# Fitting an antibody around a tyrosine

A tyrosine on one of the target's helices sits where the antibody's heavy and light chains both reach the surface. The target is an RNA polymerase alpha subunit C-terminal domain-containing protein from Sphingobacteriaceae, possibly just one domain of it, and the binder is an antibody Fv. Every structure and outcome here comes from prediction rather than from a laboratory experiment.

Target sequence: MPYAEIILNTPITGLEFSEEFKRKAMQLGFHSLTGLLEHQPSELLKFPGFGYRMLTEYISFMEKEKLGKYIMP

Starting design: VH: EVQLVQSGAEVKKPGESLKISCKGSGYSFTEYDIGWVRQMPGKGLEWMGVIFLEFSFIRYSPSFQGQVTISADKSISTAYLQWSSLKASDTAMYYCARRDHEDDGPDSVIYLDVWGKGTTVTVSS VL: QSVLTQPPSASGTPGQRVTISCSGSSSITDRNGFYWYQQLPGTAPKLFIYRNNKRPSGVPDRFSGSKSGTSASLAISGLRSEDEADYYCAAIEISTLRLVFGTGTKVTVL

The predicted pose of the binder on its target:
């Protein structure tokens, strides 16, 4: 069962993120977690409106889903 | 005024359990993180971990993963650090500190801005 | 396994300039920058420098910070006896959100 693939390809608006995270992600063109995973965390912080609070929510979600290993160092 | 009030000094024997506390006041407790820092006698600062209260998420330093438990009771604005079985090597000063992470714009930062005065833990036979 | 390496000690006479280095790696030294904490004996650390070179209110302007690549420096100009303390650099490992403290430098005023 590729549970990880299901979560990684689920639209961010359908995942348990805050409404502010969903709104900012959509404004930046991030529709799924795979889009976020294409960037190192330090690169994500360069996007307008993507600050440490968003990064923390993103990392915490991935760790809770046991997907933290997919985040590039 | 923003304060972190830590519980009093502890003298324990190896094998005993311990839970020390850090109570925040003067601010919205759940909007900030609480980090824990160990300082062994005569040694430097060691980051132990942080609880992200907003997200109910705990991040440990690798050195402390499985060695301590970080927790909180949001209803009384209190964070905790807990050992199930103390060792003599746990003798140290333990600080709690509030971690701010301003969320907007390119100047978003994370740093420890308010520190408790520390709790001395002594573990000896 | 991020490490911030500092010299274990530094010293100067009153009025001198003392600098403390802090060597890191690219994994922990992004745009968030370096922080410096002063710890007087028997007290909690106090933030003296944030984001490489900024001072919180109440920190004397004789304390300054800088960054070069993956390294940081704290300078104390016009050294005074009350500057005798331990100094720690710090940074965050962005990919893990883990805080890293430097190994610490004891400054002695001769």

Residues are numbered sequentially along each chain, with no antibody numbering scheme. Binder residues are marked heavy or light, and unmarked residues, including that tyrosine, Y52, belong to the target. Each candidate is made from the working design, the best so far, and compared with it.

## Candidate 1

Q: Following heavy F55T + heavy S56D + light I92Y, how does predicted binding compare with the working design?

A: It is worse. Heavy F55, in CDR-H2, lies against T56 and E57 and makes a backbone hydrogen bond to K64, all of which threonine gives up. Neither of the other new residues keeps a contact. Losing the ring is a plausible cause, though the mutations are not separated.

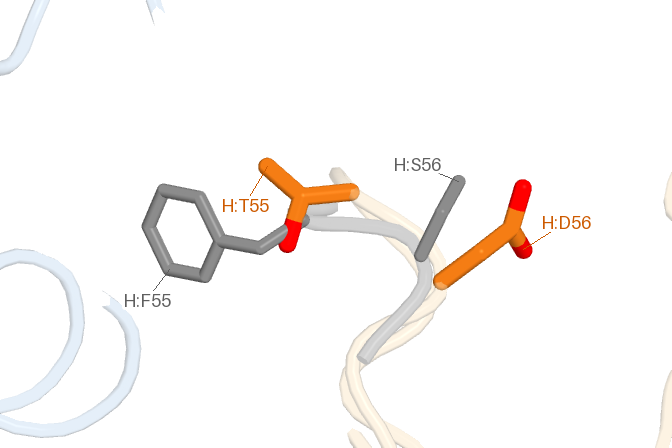
Heavy F55T + heavy S56D, with the old binder overlaid on the new pose, old side chains gray, new ones orange, and no target residue (blue in other close-ups) near enough to draw. Each close-up shows one of several predicted models, with close polar atoms joined by dashes; the text goes by what most predictions agree on, which may be fewer bonds.

## Candidate 2

Q: Is heavy H101I + heavy V109T predicted to strengthen binding?

A: No, it stays about the same. In CDR-H3, heavy 101 trades histidine's contact with R53 for isoleucine's with Y52, while heavy T109 only grazes Y52. Light R31 loses its hydrogen bond to the L45 backbone. Gains and losses may cancel, and the pair is set aside.

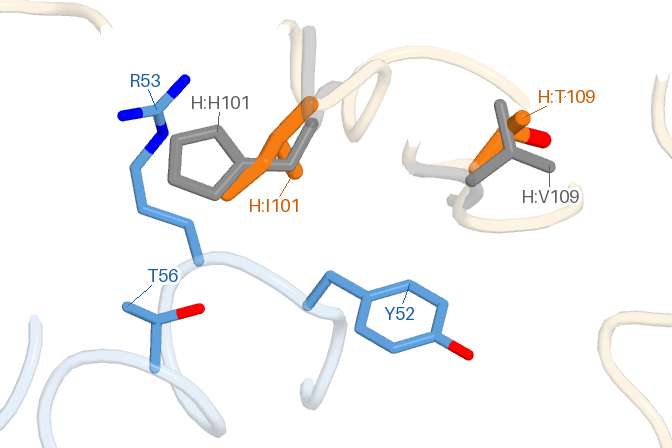
Heavy H101I + heavy V109T beside target Y52, R53 and T56.

## Candidate 3

Q: In the model, does the heavy F55R variant still hold the target as well?

A: No, it holds less well. Arginine forms a salt bridge with E57 and a hydrogen bond to the E16 backbone, but loses the T56 contact and the backbone bond to K64. Since threonine also appears in a weaker candidate, this position seems to suit a flat, nonpolar ring against the helix.

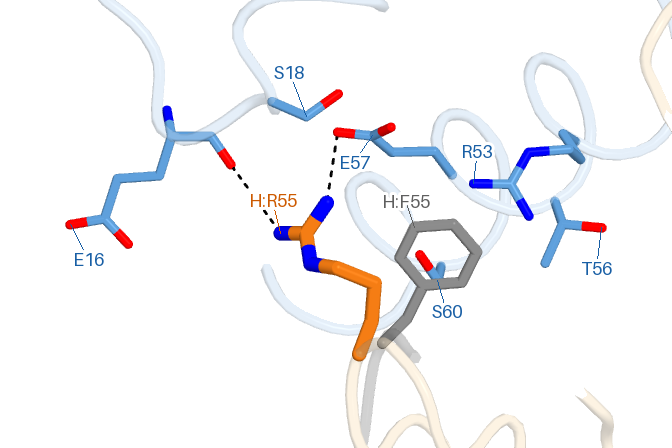
Heavy F55R with target E16, R53, T56, E57 and S60.

## Candidate 4

Q: Is heavy E102D deleterious to predicted binding?

A: No, it is neutral. This CDR-H3 glutamate has no lasting contact, and the shorter aspartate merely brushes R53. With the charge preserved and little contact at stake, a tie is reasonable. The working design is unchanged.

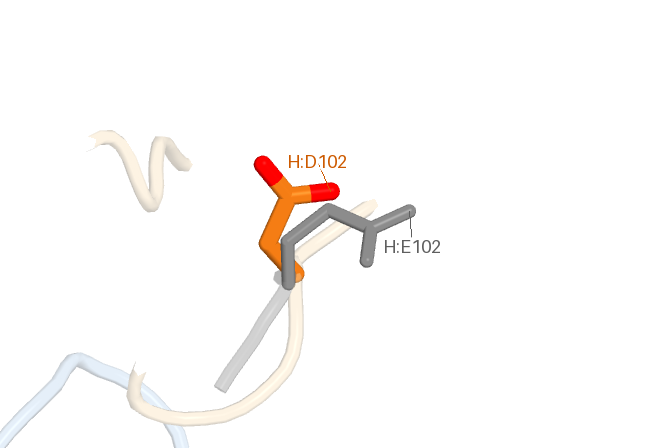
Heavy E102D, with no target residue near enough to draw.

## Candidate 5

Q: With heavy H101Y + heavy S108T + light I92F, how does modelled binding compare?

A: It is worse. Heavy Y101 adds contact with Y52 and a hydrogen bond to R53, and light F92 also reaches Y52. Heavy T108 rests against Y52 but lacks serine's hydrogen bond to its backbone. Light I94, S95 and L97 each lose contact. Three larger side chains may crowd the tyrosine.

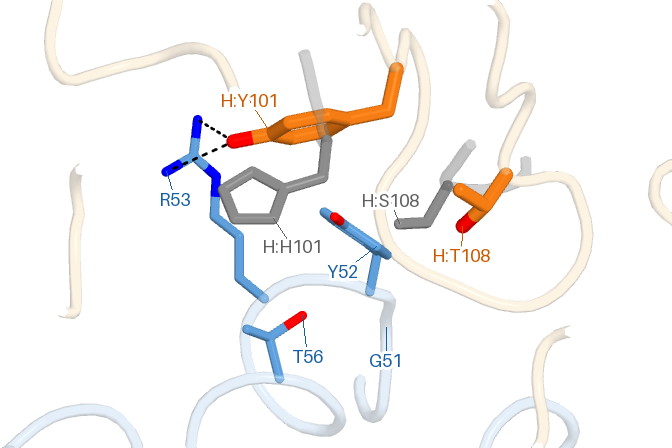
Heavy H101Y + heavy S108T around target G51, Y52, R53 and T56.

## Candidate 6

Q: Does heavy E102Y strengthen predicted binding?

A: No, it remains about level. Tyrosine settles against Y52 and R53, which glutamate does not engage, and heavy D104 gains a hydrogen bond to the G51 backbone. The contacts do not explain why this brings no benefit. The mutation is not kept.

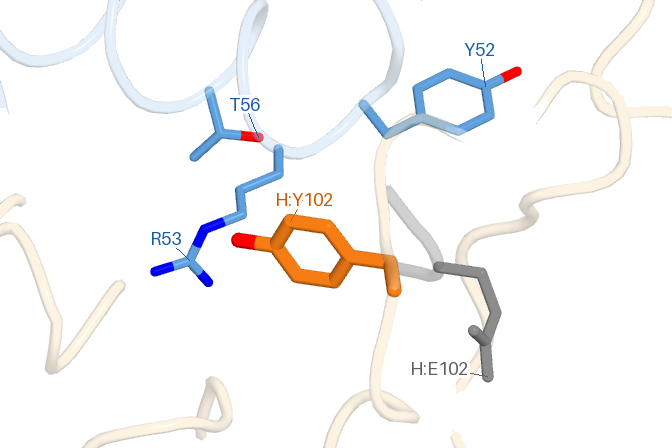
Heavy E102Y near target Y52, R53 and T56.

## Candidate 7

Q: Is the light R31D variant expected to hold the target as well as before?

A: Yes, and even better. In CDR-L1, arginine touches L45 and hydrogen-bonds to its backbone, whereas aspartate touches and hydrogen-bonds to S42. Heavy D33 and heavy R99 gain hydrogen bonds to Y52, as light N32 and light I94 leave it. A short acid may suit the serine hydroxyl and the nearby positive K46. This becomes the working design.

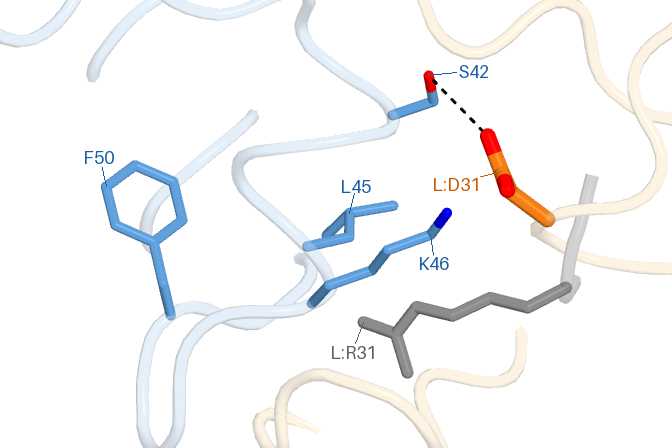
Light R31D with target S42, L45, K46 and F50.

## Candidate 8

Q: Does light G33L harm binding in the model?

A: No, it is neutral. Neither glycine nor leucine maintains target contact from this CDR-L1 position. Elsewhere, heavy H101 gains R53 and light L97 gains L55, while heavy D33 loses its bond to Y52 and heavy D104 approaches the like-charged E20. These shifts may offset each other, and the working design stands.

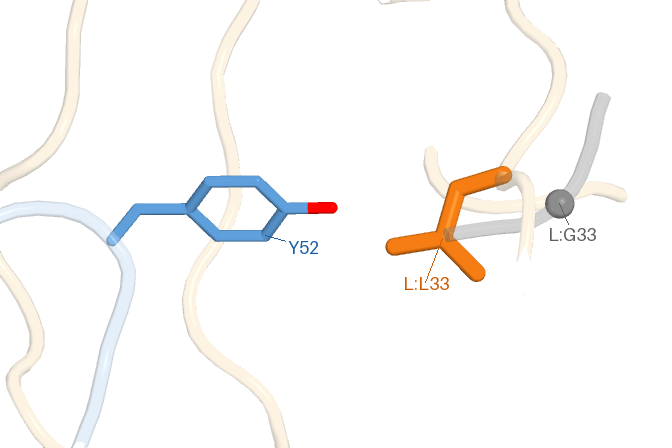
Light G33L near target Y52.

## Candidate 9

Q: Following heavy R99M + heavy G105Y + light L97Q, how does predicted binding compare?

A: It is worse. Heavy M99 touches Y52 without arginine's hydrogen bond, and heavy Y105 meets K46 where glycine skims the loop around F50. Light Q97 keeps leucine's T56 and I59 contacts and adds hydrogen bonds to Y52 and T56. However, the pose shifts, taking heavy F55 off T56 and E57 and bringing heavy E54 near the like-charged E20. That displacement may outweigh the new bonds.

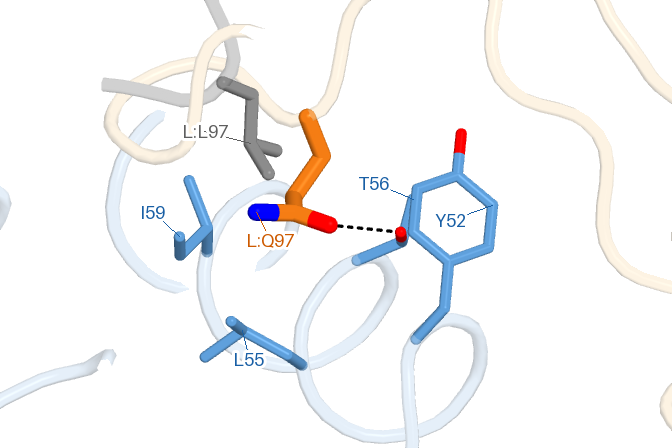
Light L97Q among target Y52, L55, T56 and I59.

## Candidate 10

Q: Is heavy F52L + heavy R59E + heavy P106G predicted to tighten binding?

A: No, it gets far weaker. Heavy L52 retains the T56 contact, but heavy G106 loses proline's contact with K46. In CDR-H2, heavy R59's salt bridge with E63 gives way to two neighbouring acids. Repulsion is the clearest suspect, although glycine may also loosen CDR-H3.

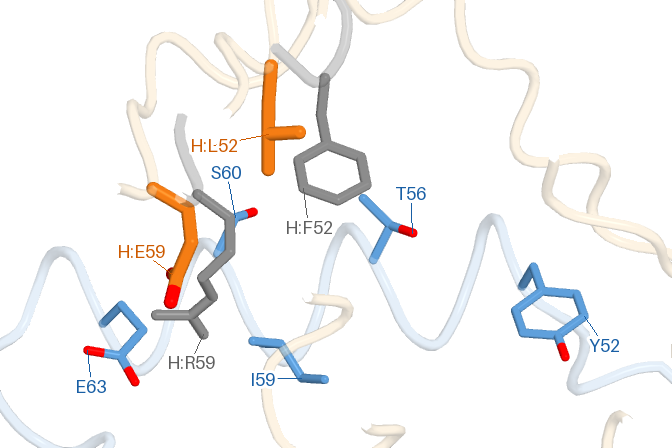
Heavy F52L + heavy R59E facing target Y52, T56, I59, S60 and E63.

## Candidate 11

Q: Does the heavy D103N + heavy D104G variant keep its modelled grip?

A: No, it holds far less well. Heavy N103 still touches R53 but loses aspartate's hydrogen bond to its backbone. Heavy 104 only grazes the target either way. Heavy S108's bond to the Y52 backbone also disappears. Removing negative charge near R53 and K24, or making CDR-H3 more flexible, could be responsible.

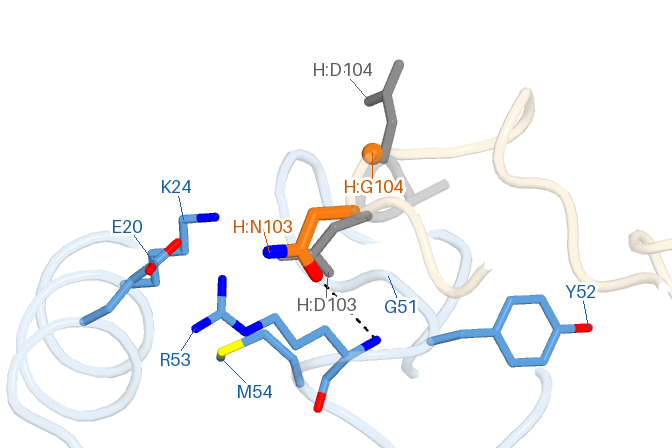
Heavy D103N + heavy D104G near target E20, K24, G51, Y52 and R53.

## Candidate 12

Q: Is light L97I deleterious to computed binding?

A: Yes, severely. In CDR-L3, isoleucine keeps leucine's contacts with T56 and I59 and adds L55, so local contacts do not explain the drop. Heavy D33 and heavy R99 lose their hydrogen bonds to Y52, and light D31 loses its close fit with S42. Branching nearer the backbone may disturb the surrounding loops.

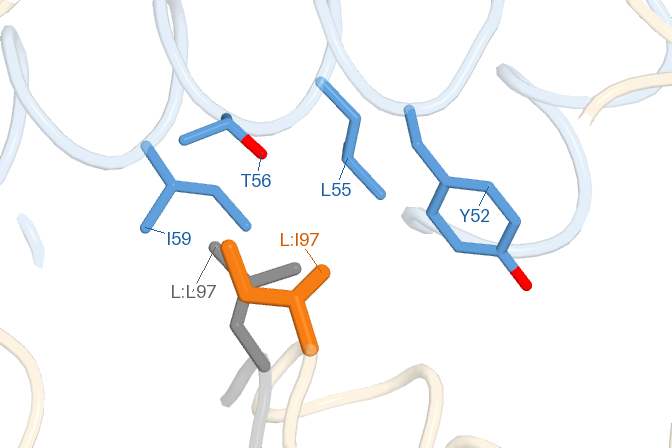
Light L97I with target Y52, L55, T56 and I59.

## Candidate 13

Q: After heavy H101I + heavy E102D + light I94V, how does predicted binding compare?

A: It is better, and all three are carried forward. Heavy I101 keeps the Y52 contact that histidine now makes, and adds R53 contact and a backbone hydrogen bond to it. Heavy D102 brushes R53, and the smaller light V94 still covers P41 and L45. Light D30 replaces heavy D33 and heavy R99 in hydrogen-bonding to Y52. Both heavy mutations appear in earlier ties, but the background differs, so valine cannot take sole credit.

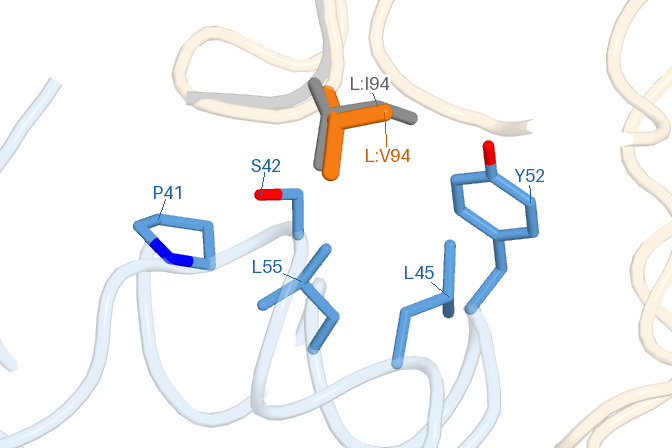
Light I94V beside target P41, S42, L45, Y52 and L55.

## Candidate 14

Q: Does heavy F57Y + light T29S + light I92L strengthen binding in the model?

A: No, it becomes far weaker. Heavy Y57 keeps the ring against S60 and E63, reaches K64 and hydrogen-bonds to E63. Light S29 loses a faint S42 contact, and light 92 touches Y52 as either residue. Light D30's bond to Y52 and light S95's contact with P41 vanish. These modest changes do not clearly account for so large a drop.

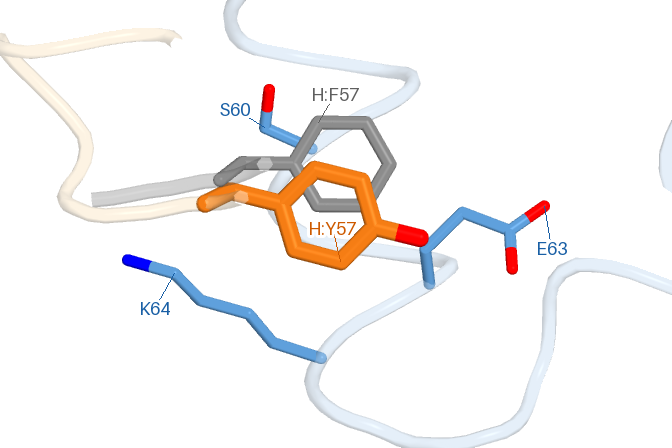
Heavy F57Y against target S60, E63 and K64.

## Candidate 15

Q: Is the heavy I110A + light G33L variant predicted to hold on as well as before?

A: Yes, and even better, so it becomes the working design. Heavy A110 still touches Y52 with much less bulk, and light L33 stays clear of the target. Heavy R99 gains a hydrogen bond to T56, while light D30 loses its bond to Y52. Because light G33L alone ties in an earlier background, extra room for the tyrosine is a tempting explanation, but alanine is never tried alone.

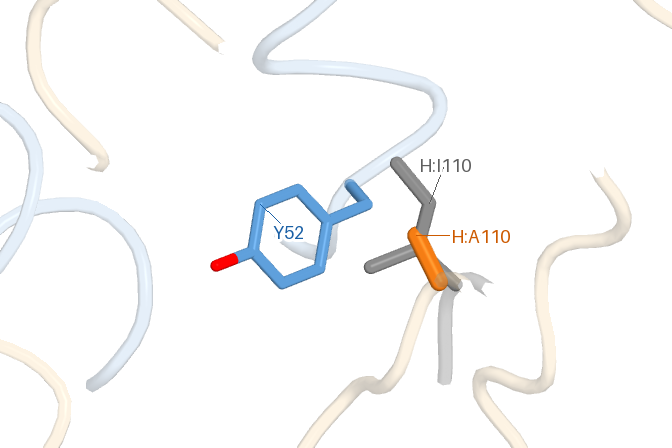
Heavy I110A next to target Y52.

## Candidate 16

Q: Is heavy S108V deleterious to predicted binding?

A: Yes, strongly. Serine sits against G51 and hydrogen-bonds to the Y52 backbone. Valine touches L45 and Y52 but has no hydroxyl, and heavy R99 switches from T56 to Y52. Threonine, in candidate 5, also loses the backbone bond despite its hydroxyl, suggesting that both polarity and small size matter here.

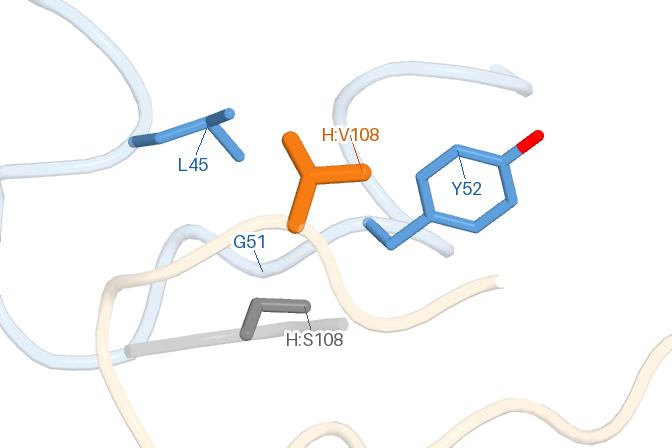
Heavy S108V with target L45, G51 and Y52.

## The resulting design

Candidate 15 is the best overall, with a confidently modelled interface and far better predicted binding than the start. It carries heavy H101I + heavy E102D + heavy I110A + light R31D + light G33L + light I94V.

Final sequence: VH: EVQLVQSGAEVKKPGESLKISCKGSGYSFTEYDIGWVRQMPGKGLEWMGVIFLEFSFIRYSPSFQGQVTISADKSISTAYLQWSSLKASDTAMYYCARRDIDDDGPDSVAYLDVWGKGTTVTVSS VL: QSVLTQPPSASGTPGQRVTISCSGSSSITDDNLFYWYQQLPGTAPKLFIYRNNKRPSGVPDRFSGSKSGTSASLAISGLRSEDEADYYCAAIEVSTLRLVFGTGTKVTVL

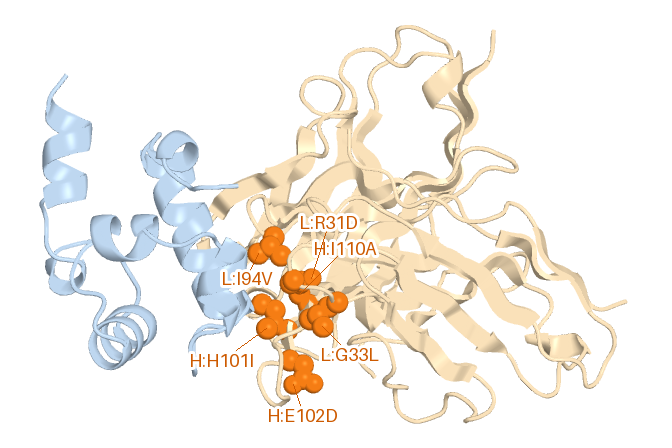
The whole final complex, with the target pale blue, the binder pale orange and side chains that differ from the start as orange spheres.

## What this target wants

Around Y52, the predictions favor compact nonpolar side chains: heavy I101, heavy A110 and light I92, with light V94 over neighbouring P41 and L45. The clearest single-mutation preferences are for heavy S108, bonded to the Y52 backbone, light L97 against L55, T56 and I59, and a ring at heavy F55. They also favor aspartate over arginine at light 31, although its S42 contact does not persist in the final model.

Along the helix, the favored design lays heavy F52, F55 and F57 over the stretch from T56 to K64, pairs heavy E54 with R53 and heavy R59 with E63, and bonds heavy R99 to T56. It also keeps the heavy D103 and D104 pair, whose joint replacement is costly.

The predictions argue against branching near the backbone at heavy 108 or light 97 and, less directly, against an acid facing E63 or several enlargements around Y52. An added hydrogen bond or salt bridge is not enough to improve predicted binding, especially when it displaces an existing fit.